# A minibinder against a DUF386 protein from Bacillota

The surface covered by this 73-residue minibinder lay across several strands, neighbouring loops and short helical stretches of a DUF386 domain-containing protein from Bacillota. It mixed aromatic and aliphatic side chains with polar groups and exposed backbone. All structures and outcomes described here were computed from models of the complex and its interface, not measured.

Target sequence: MYFDNLNNLTPNDISHFADGIAKCLNYAKNNDLASFPCGHYEIDGDNVYLNIMEFETVPVEEKGWEAHRRFLDIHFILKGAEQIDVNFTPNMKPLNYLEANDFETFSGTANGTIFLKENDFLICYPTDAHRPGIAPEKPERIKKAMFKVAI

Starting binder: MKPRTERLEDYEIIFEGNEALVVDLRNGSFALKISLYDDGSFKFIEYGSYYVDEEIREEVAKRLREFVEELKK

Predicted complex (target, then binder):
């Protein structure tokens, strides 16, 4: 997994990421995503895309653990704050795998906790189990870009 | 027992055992899992950055109870 703020990255820094990730980070630098309507946006067809969404964060006990086998995630905060708990899939107990949706669920405990604010991003690779959407304190409505990159 | 798939508005619901898995058909996202316990209570777990309306949650919970009762026959 990789955690940073987009404003800490130069064009040269971005060029060292894998091509699909670099496309996403450049897309975020070149567009005011916070002003985009919620919806689906393609960067490179079905291989590199994003969803812009607004939702209310909730207490940790209402959120589940997930990972994806065929895509990596880039969680990008546009407005507000999000807590994402993390671990690695070998440390987790697998529950369900929805193959058609590339969605695996788990039970377990956090090995780490990440607090994201505006322009923070977290890259979750297939072995990065994550529990997103958690309110750091009080529930609040946040805006987020969820990038997907095919592996 | 085979999973049973049903449609509710823009959601697909997959019933298996004592659980219902809710998928948003507009984007294919797994949104919610509902579990029915032996004491008749439900547990709701949200996934990803997504929220399922209370009315949908209630209808899925109702259908899950019916599904579980069918399995007992």
């Amino acid at each position: 997994m990789y955690f940073d703020n987009l404003n800490n990255l130069t064009p040269n820094d971005i060029s060292h990421f894998a091509d699909g990730i670099a496309k996403c980070l450049n897309y975020a630098k070149n567009n005011d995503l916070a002003s985009f309507p919620c919806g689906h946006y393609e960067i490179d067809g079905d291989n590199v895309y994003l969803n812009i969404m607004e939702f209310e964060t909730v207490p940790v006990e209402e959120k589940g653990w997930e990972a994806h086998r065929r895509f990596l995630d880039i969680h990008f905060i546009l407005k507000g704050a999000e807590q994402i708990d993390v671990n690695f899939t070998p440390n987790m107990k697998p529950l369900n795998y929805l193959e058609a949706n590339d969605f695996e669920t788990f039970s377990g405990t956090a090995n780490g906790t990440i607090f994201l604010k505006e322009n923070d991003f977290l890259i979750c690779y297939p072995t990065d189990a994550h529990r997103p959407g958690i309110a750091p304190e009080k529930p609040e409505r946040i805006k987020k870009a969820m990038f997907k990159v095919a592996i | 027992m085979k999973p049973r798939t049903e449609r509710l508005e823009d959601y697909e619901i997959i019933f298996e055992g004592n659980e219902a898995l809710v998928v948003d058909l507009r984007n294919g996202s797994f949104a919610l899992k509902i579990s029915l316990y032996d004491d008749g209570s439900f547990k709701f777990i949200e996934y990803g950055s997504y929220y399922v309306d209370e009315e949908i949650r209630e209808e899925v919970a109702k259908r899950l109870r019916e599904f579980v009762e069918e399995l007992k026959k």

At the outset, the binder's fifth strand paired with the target backbone at Glu62 and Gly64, and the following loop reached target Met53, Phe55 and Lys144. Its fourth strand met target Leu98, Asn101, Phe103 and Thr105. Every substitution was in the binder, and each variant was compared with the running best, initially the starting design.

## Y47D

Y47D was predicted to diminish binding sharply. Binder Tyr47 had rested against target Gly64, Trp65, Phe103 and Thr105, whereas the aspartate variant could not be placed reliably. A short, charged side chain probably could not cover this largely nonpolar patch.

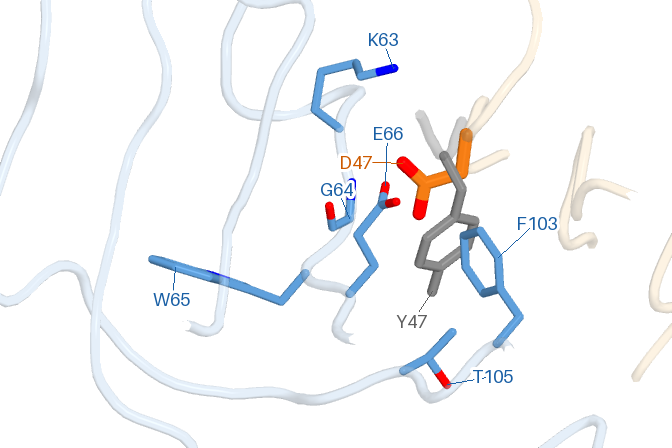
Y47D laid onto the earlier pose near target Gly64, Trp65, Phe103 and Thr105, with the old side chain gray, the new one orange and target residues blue. Here and below, any dashes link polar atoms that lie close in one sampled model; the text counts only contacts that most of the models share.

## F44H

The F44H variant was predicted to bind far more weakly. Phe44, on the binder's fifth strand, had only grazed target Glu62, yet with histidine the binding mode became uncertain. So slight a contact did not explain the loss.

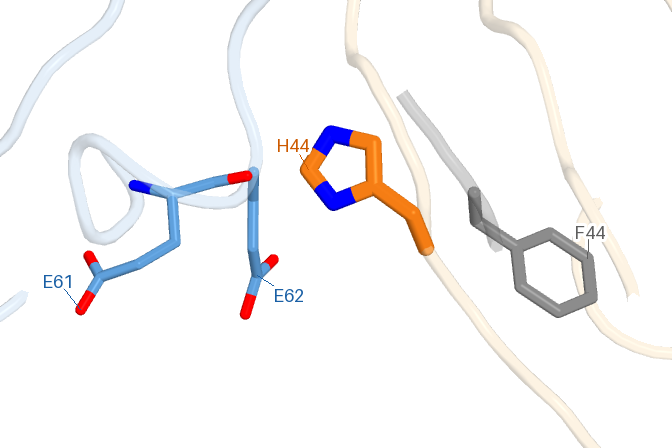
F44H beside target Glu61 and Glu62.

## G28N/I45T

Together, G28N and I45T were predicted to boost binding, and this variant became the running best. On the binder's fourth strand, Asn28 kept the backbone hydrogen bond that glycine had made to target Asn101 and added side-chain bonding to it. Thr45, like the isoleucine before it, only brushed target Glu62 through Gly64. Amide meeting amide was a plausible source of the gain, but neither substitution was tested alone.

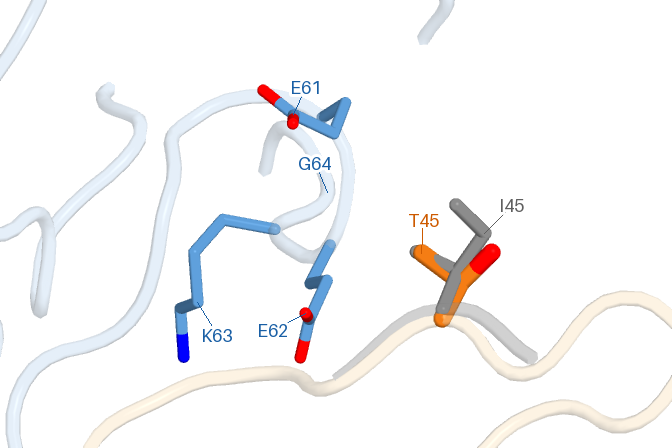
I45T alongside target Glu61, Glu62, Lys63 and Gly64.

## Y50R

Y50R left predicted binding about the same. Tyr50, in the binder's loop, had no persistent contact with the target, and arginine merely skimmed target Phe55. The position appeared peripheral, and tyrosine stayed.

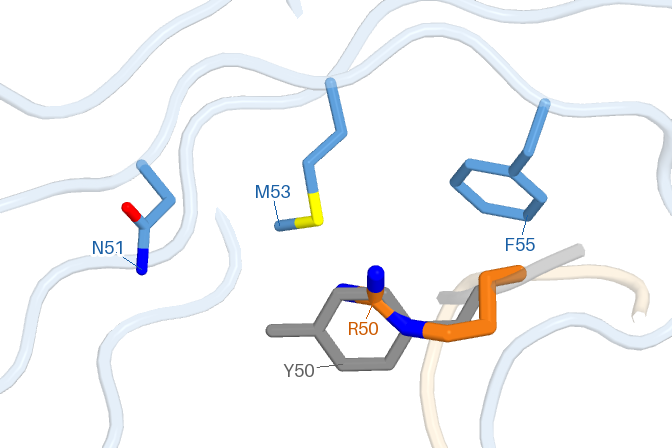
Y50R near target Asn51, Met53 and Phe55.

## T45I/G48F

Predicted binding was greatly diminished by T45I/G48F. Binder Thr45 had made only light contact, while the backbone of Gly48 had hydrogen-bonded to target Lys63 and Glu66; the variant had no dependable placement. Because the starting design had accommodated Ile45, suspicion fell on Phe48, whose ring may have crowded the loop's close approach.

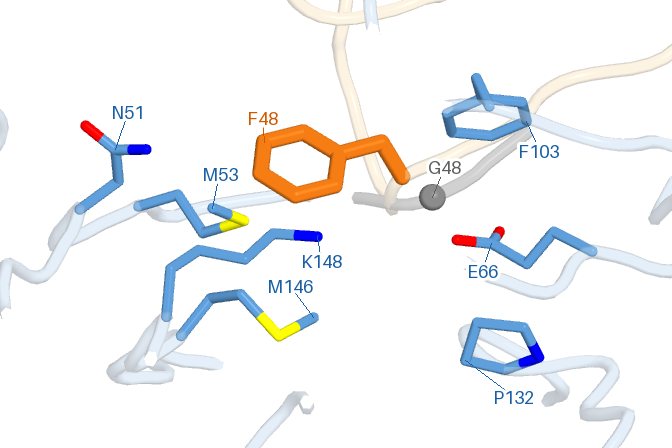
G48F among target Asn51, Met53, Glu66, Phe103 and Pro132.

## Y47H/G48H

With Y47H/G48H, the binder was predicted to bind much more weakly, and its position on the target was unresolved. The pair replaced the tyrosine lying against target Phe103 and Thr105 with a smaller, more polar ring and added bulk where glycine had bonded to target Lys63 and Glu66. Either change could have been responsible.

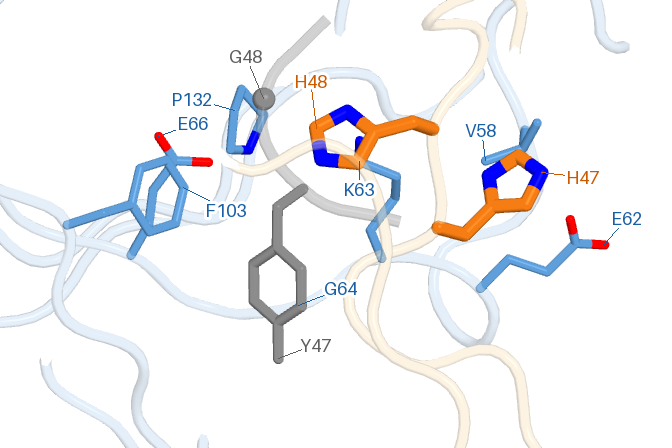
Y47H/G48H laid onto the earlier pose near target Lys63, Gly64, Glu66 and Phe103.

## F44E/G48N

F44E/G48N was predicted to diminish binding. Binder Glu44 grazed target Glu62, as phenylalanine had. Asn48 leaned against target Phe103 but gave up glycine's backbone bonds to Lys63 and Glu66, and binder Ser49 lost contact with target Met53. New hydrogen bonds, from binder Lys43 to target Glu61 and from binder Glu46 to target Lys63, apparently did not compensate. A displaced loop would fit these changes, although the effect of Glu44 could not be separated.

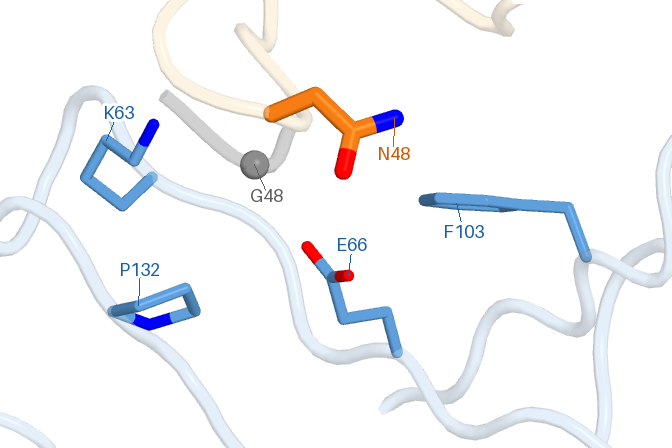
G48N near target Lys63, Glu66, Phe103 and Pro132.

## E46Y/S49V

A large drop in binding was predicted for E46Y/S49V. Binder Tyr46 preserved the backbone pairing with target Glu62 and Gly64 and removed a negative charge near Glu62. Val49 still met target Met53 and Phe55, but could only press against Lys144, to which serine had hydrogen-bonded. The missing hydroxyl or the added bulk at either position may have been costly.

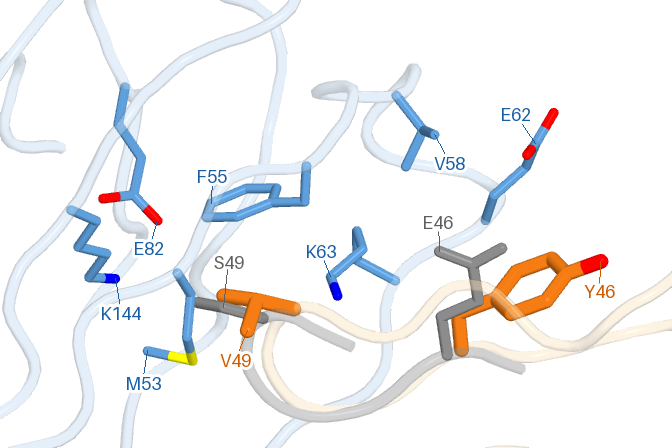
E46Y/S49V with target Met53, Phe55, Val58, Glu62 and Lys144.

## E19L/K43Q

The E19L/K43Q variant was predicted to bind more weakly. Binder Glu19, on the third strand, had lightly touched target Asn96, and binder Lys43, on the fifth, had done the same with target Glu61. Neither replacement held a lasting contact. Weak polar attractions may have been lost, though such marginal contacts explained little.

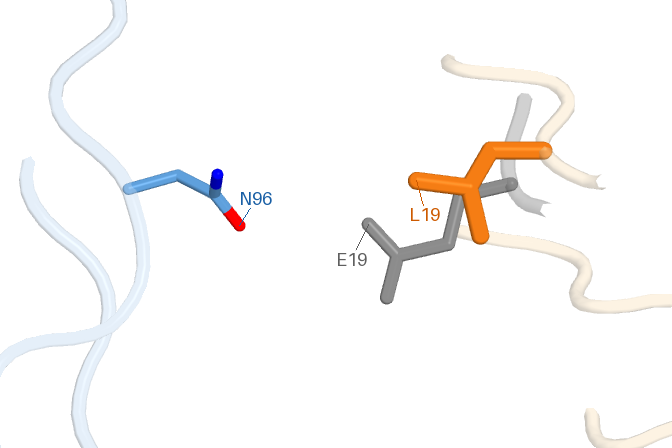
E19L near target Asn96.

## F30L

F30L was predicted to boost binding substantially and joined Asn28 and Thr45 in the running best. Leu30, on the binder's fourth strand, retained phenylalanine's contacts with target Leu98 and Phe103 but no longer reached Thr105. Meanwhile, binder Glu19 gained a hydrogen bond to target Asn96, and binder Leu21 settled against Asn96 and Leu98. The smaller side chain seemed to let the neighbouring third strand sit closer, so the benefit probably arose beyond the substituted position itself.

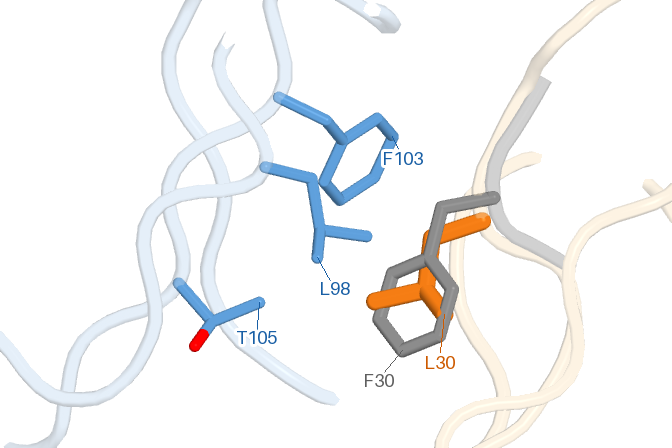
F30L against target Leu98, Phe103 and Thr105.

## R26F/E46L

R26F/E46L made little difference to predicted binding and was not kept. Binder Phe26 just reached target His40 from a loop where arginine had made no regular contact. Leu46 maintained the strand pairing, removed the like charge near target Glu62 and met target Val58, while binder Ser49 lost contact with target Met53.

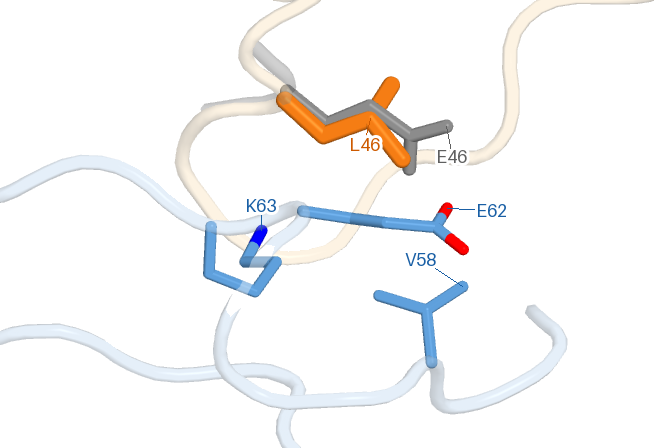
E46L near target Val58, Glu62 and Lys63.

## Y47K

Y47K was predicted to weaken binding severely. The tyrosine's contacts with target Gly64, Trp65, Phe103 and Thr105 gave way to a complex that could not be modelled with confidence. Since opposite charges had fared similarly here, the likely requirement was a broad, uncharged ring.

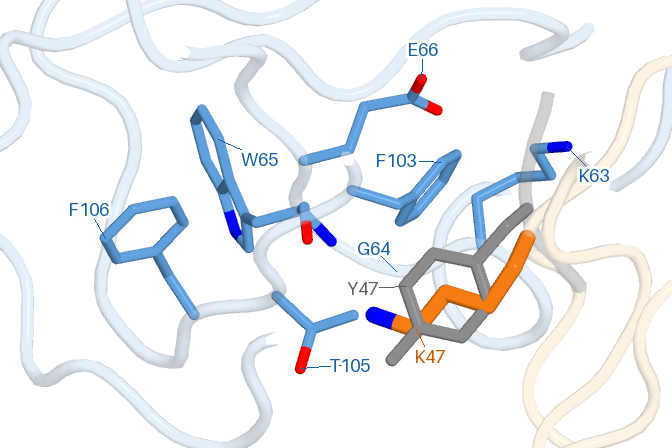
Y47K laid onto the earlier pose near target Gly64, Trp65, Phe103 and Thr105.

## E46L

On its own, E46L was predicted to bind about as tightly as the running best, which kept its glutamate. Leucine again touched target Val58, removed the like charge near Glu62 and preserved the backbone bonds to Glu62 and Gly64. This suggested that position 46 contributed mainly through its backbone, and that an apparent charge repulsion need not be worth removing.

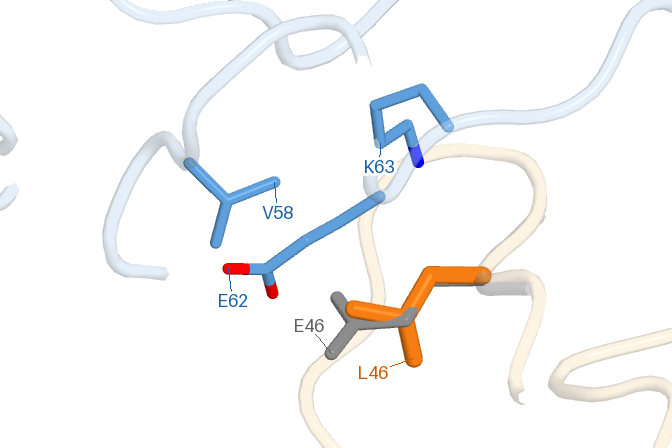
E46L with target Val58, Glu62 and Lys63.

## L30W

The L30W variant was predicted to bind far more weakly. Leucine had fitted against target Leu98 and Phe103, but tryptophan only brushed Phe103. Although binder Ala31 gained contact with Phe103, binder Glu19, Leu21 and Lys33 all lost their interactions with target Asn96. The large indole probably pushed this side of the binder away.

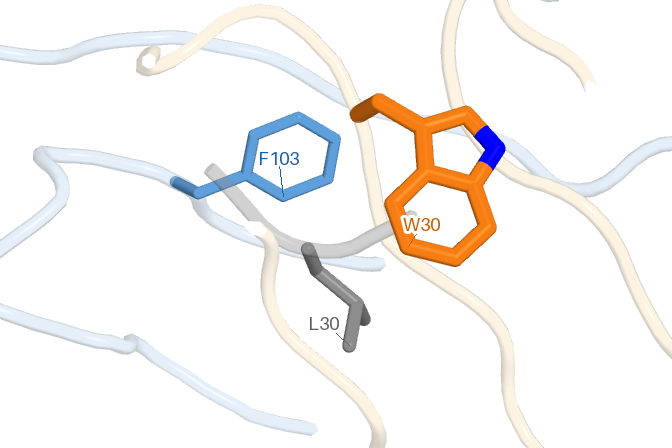
L30W beside target Phe103, with the old binder laid onto the new pose.

## L21F/N27D

Predicted binding was essentially unchanged by L21F/N27D, and neither substitution was carried forward. Binder Phe21 covered target Asn96 and Leu98, as leucine had, suggesting room for either hydrophobic side chain. In a binder loop, Asp27 grazed target Asn51, where asparagine had made no sustained contact.

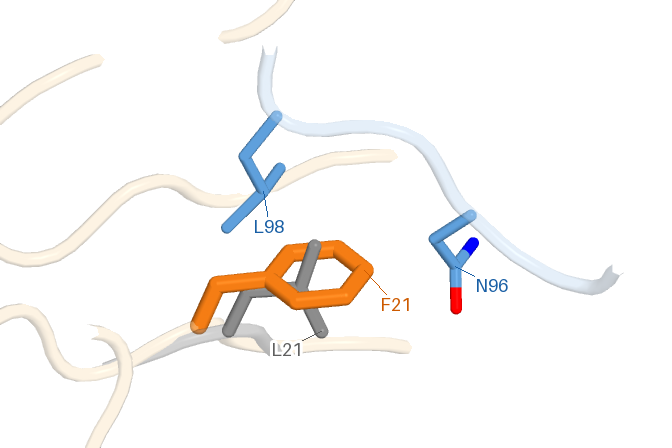
L21F against target Asn96 and Leu98.

## L30I

L30I was predicted to diminish binding. Isoleucine still met target Leu98 and Phe103, and binder Ile14 and Ser29 gained contacts with Leu98 and Phe103, respectively. However, binder Glu19 and Lys33 no longer hydrogen-bonded to target Asn96. Leucine and isoleucine are the same size, so branching nearer the backbone presumably shifted how the sheet sat on the target.

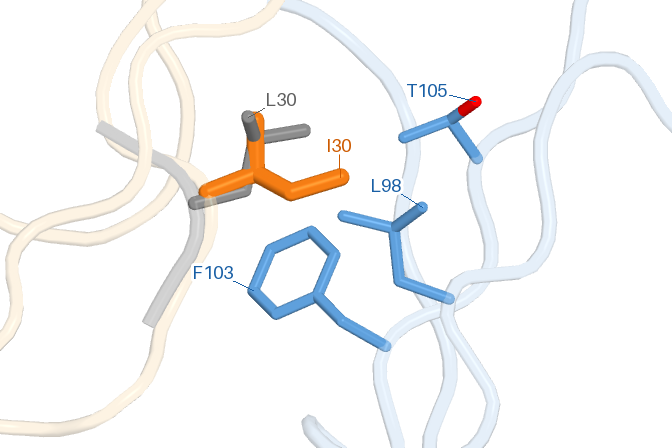
L30I near target Leu98, Phe103 and Thr105.

## The resulting design

The best design overall combined G28N, F30L and I45T. It was predicted to bind far more tightly than the starting design, with a confidently modelled interface.

Final binder: MKPRTERLEDYEIIFEGNEALVVDLRNNSLALKISLYDDGSFKFTEYGSYYVDEEIREEVAKRLREFVEELKK

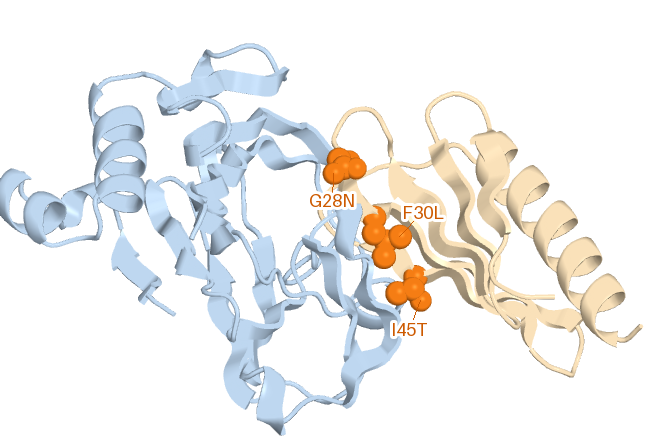
The whole final complex, with the target pale blue, the binder pale orange and side chains that differ from the start as orange spheres.

## What this target wants from a binder

The predictions favored a binder strand paired with the backbone of target Glu62 and Gly64, with either glutamate or leucine at binder position 46. Next came tyrosine at 47, covering target Gly64, Trp65, Phe103 and Thr105, and glycine at 48, bonding through its backbone to target Lys63 and Glu66. Serine at 49, against target Met53 and Phe55, was the safer choice, although the evidence for both Gly48 and Ser49 came from paired substitutions.

On the other side of the interface, the models preferred leucine at binder position 30 against target Leu98 and Phe103. It was accompanied by a hydrophobic residue at 21, and by Glu19 and Lys33 hydrogen-bonding to target Asn96. Binder Asn28, facing target Asn101, was favored in combination with Thr45.

The predictions argued against charge at binder position 47, added bulk at 48, aromatic rings or isoleucine at 30, and histidine at 44. Extra glancing contacts at the periphery brought no predicted gain.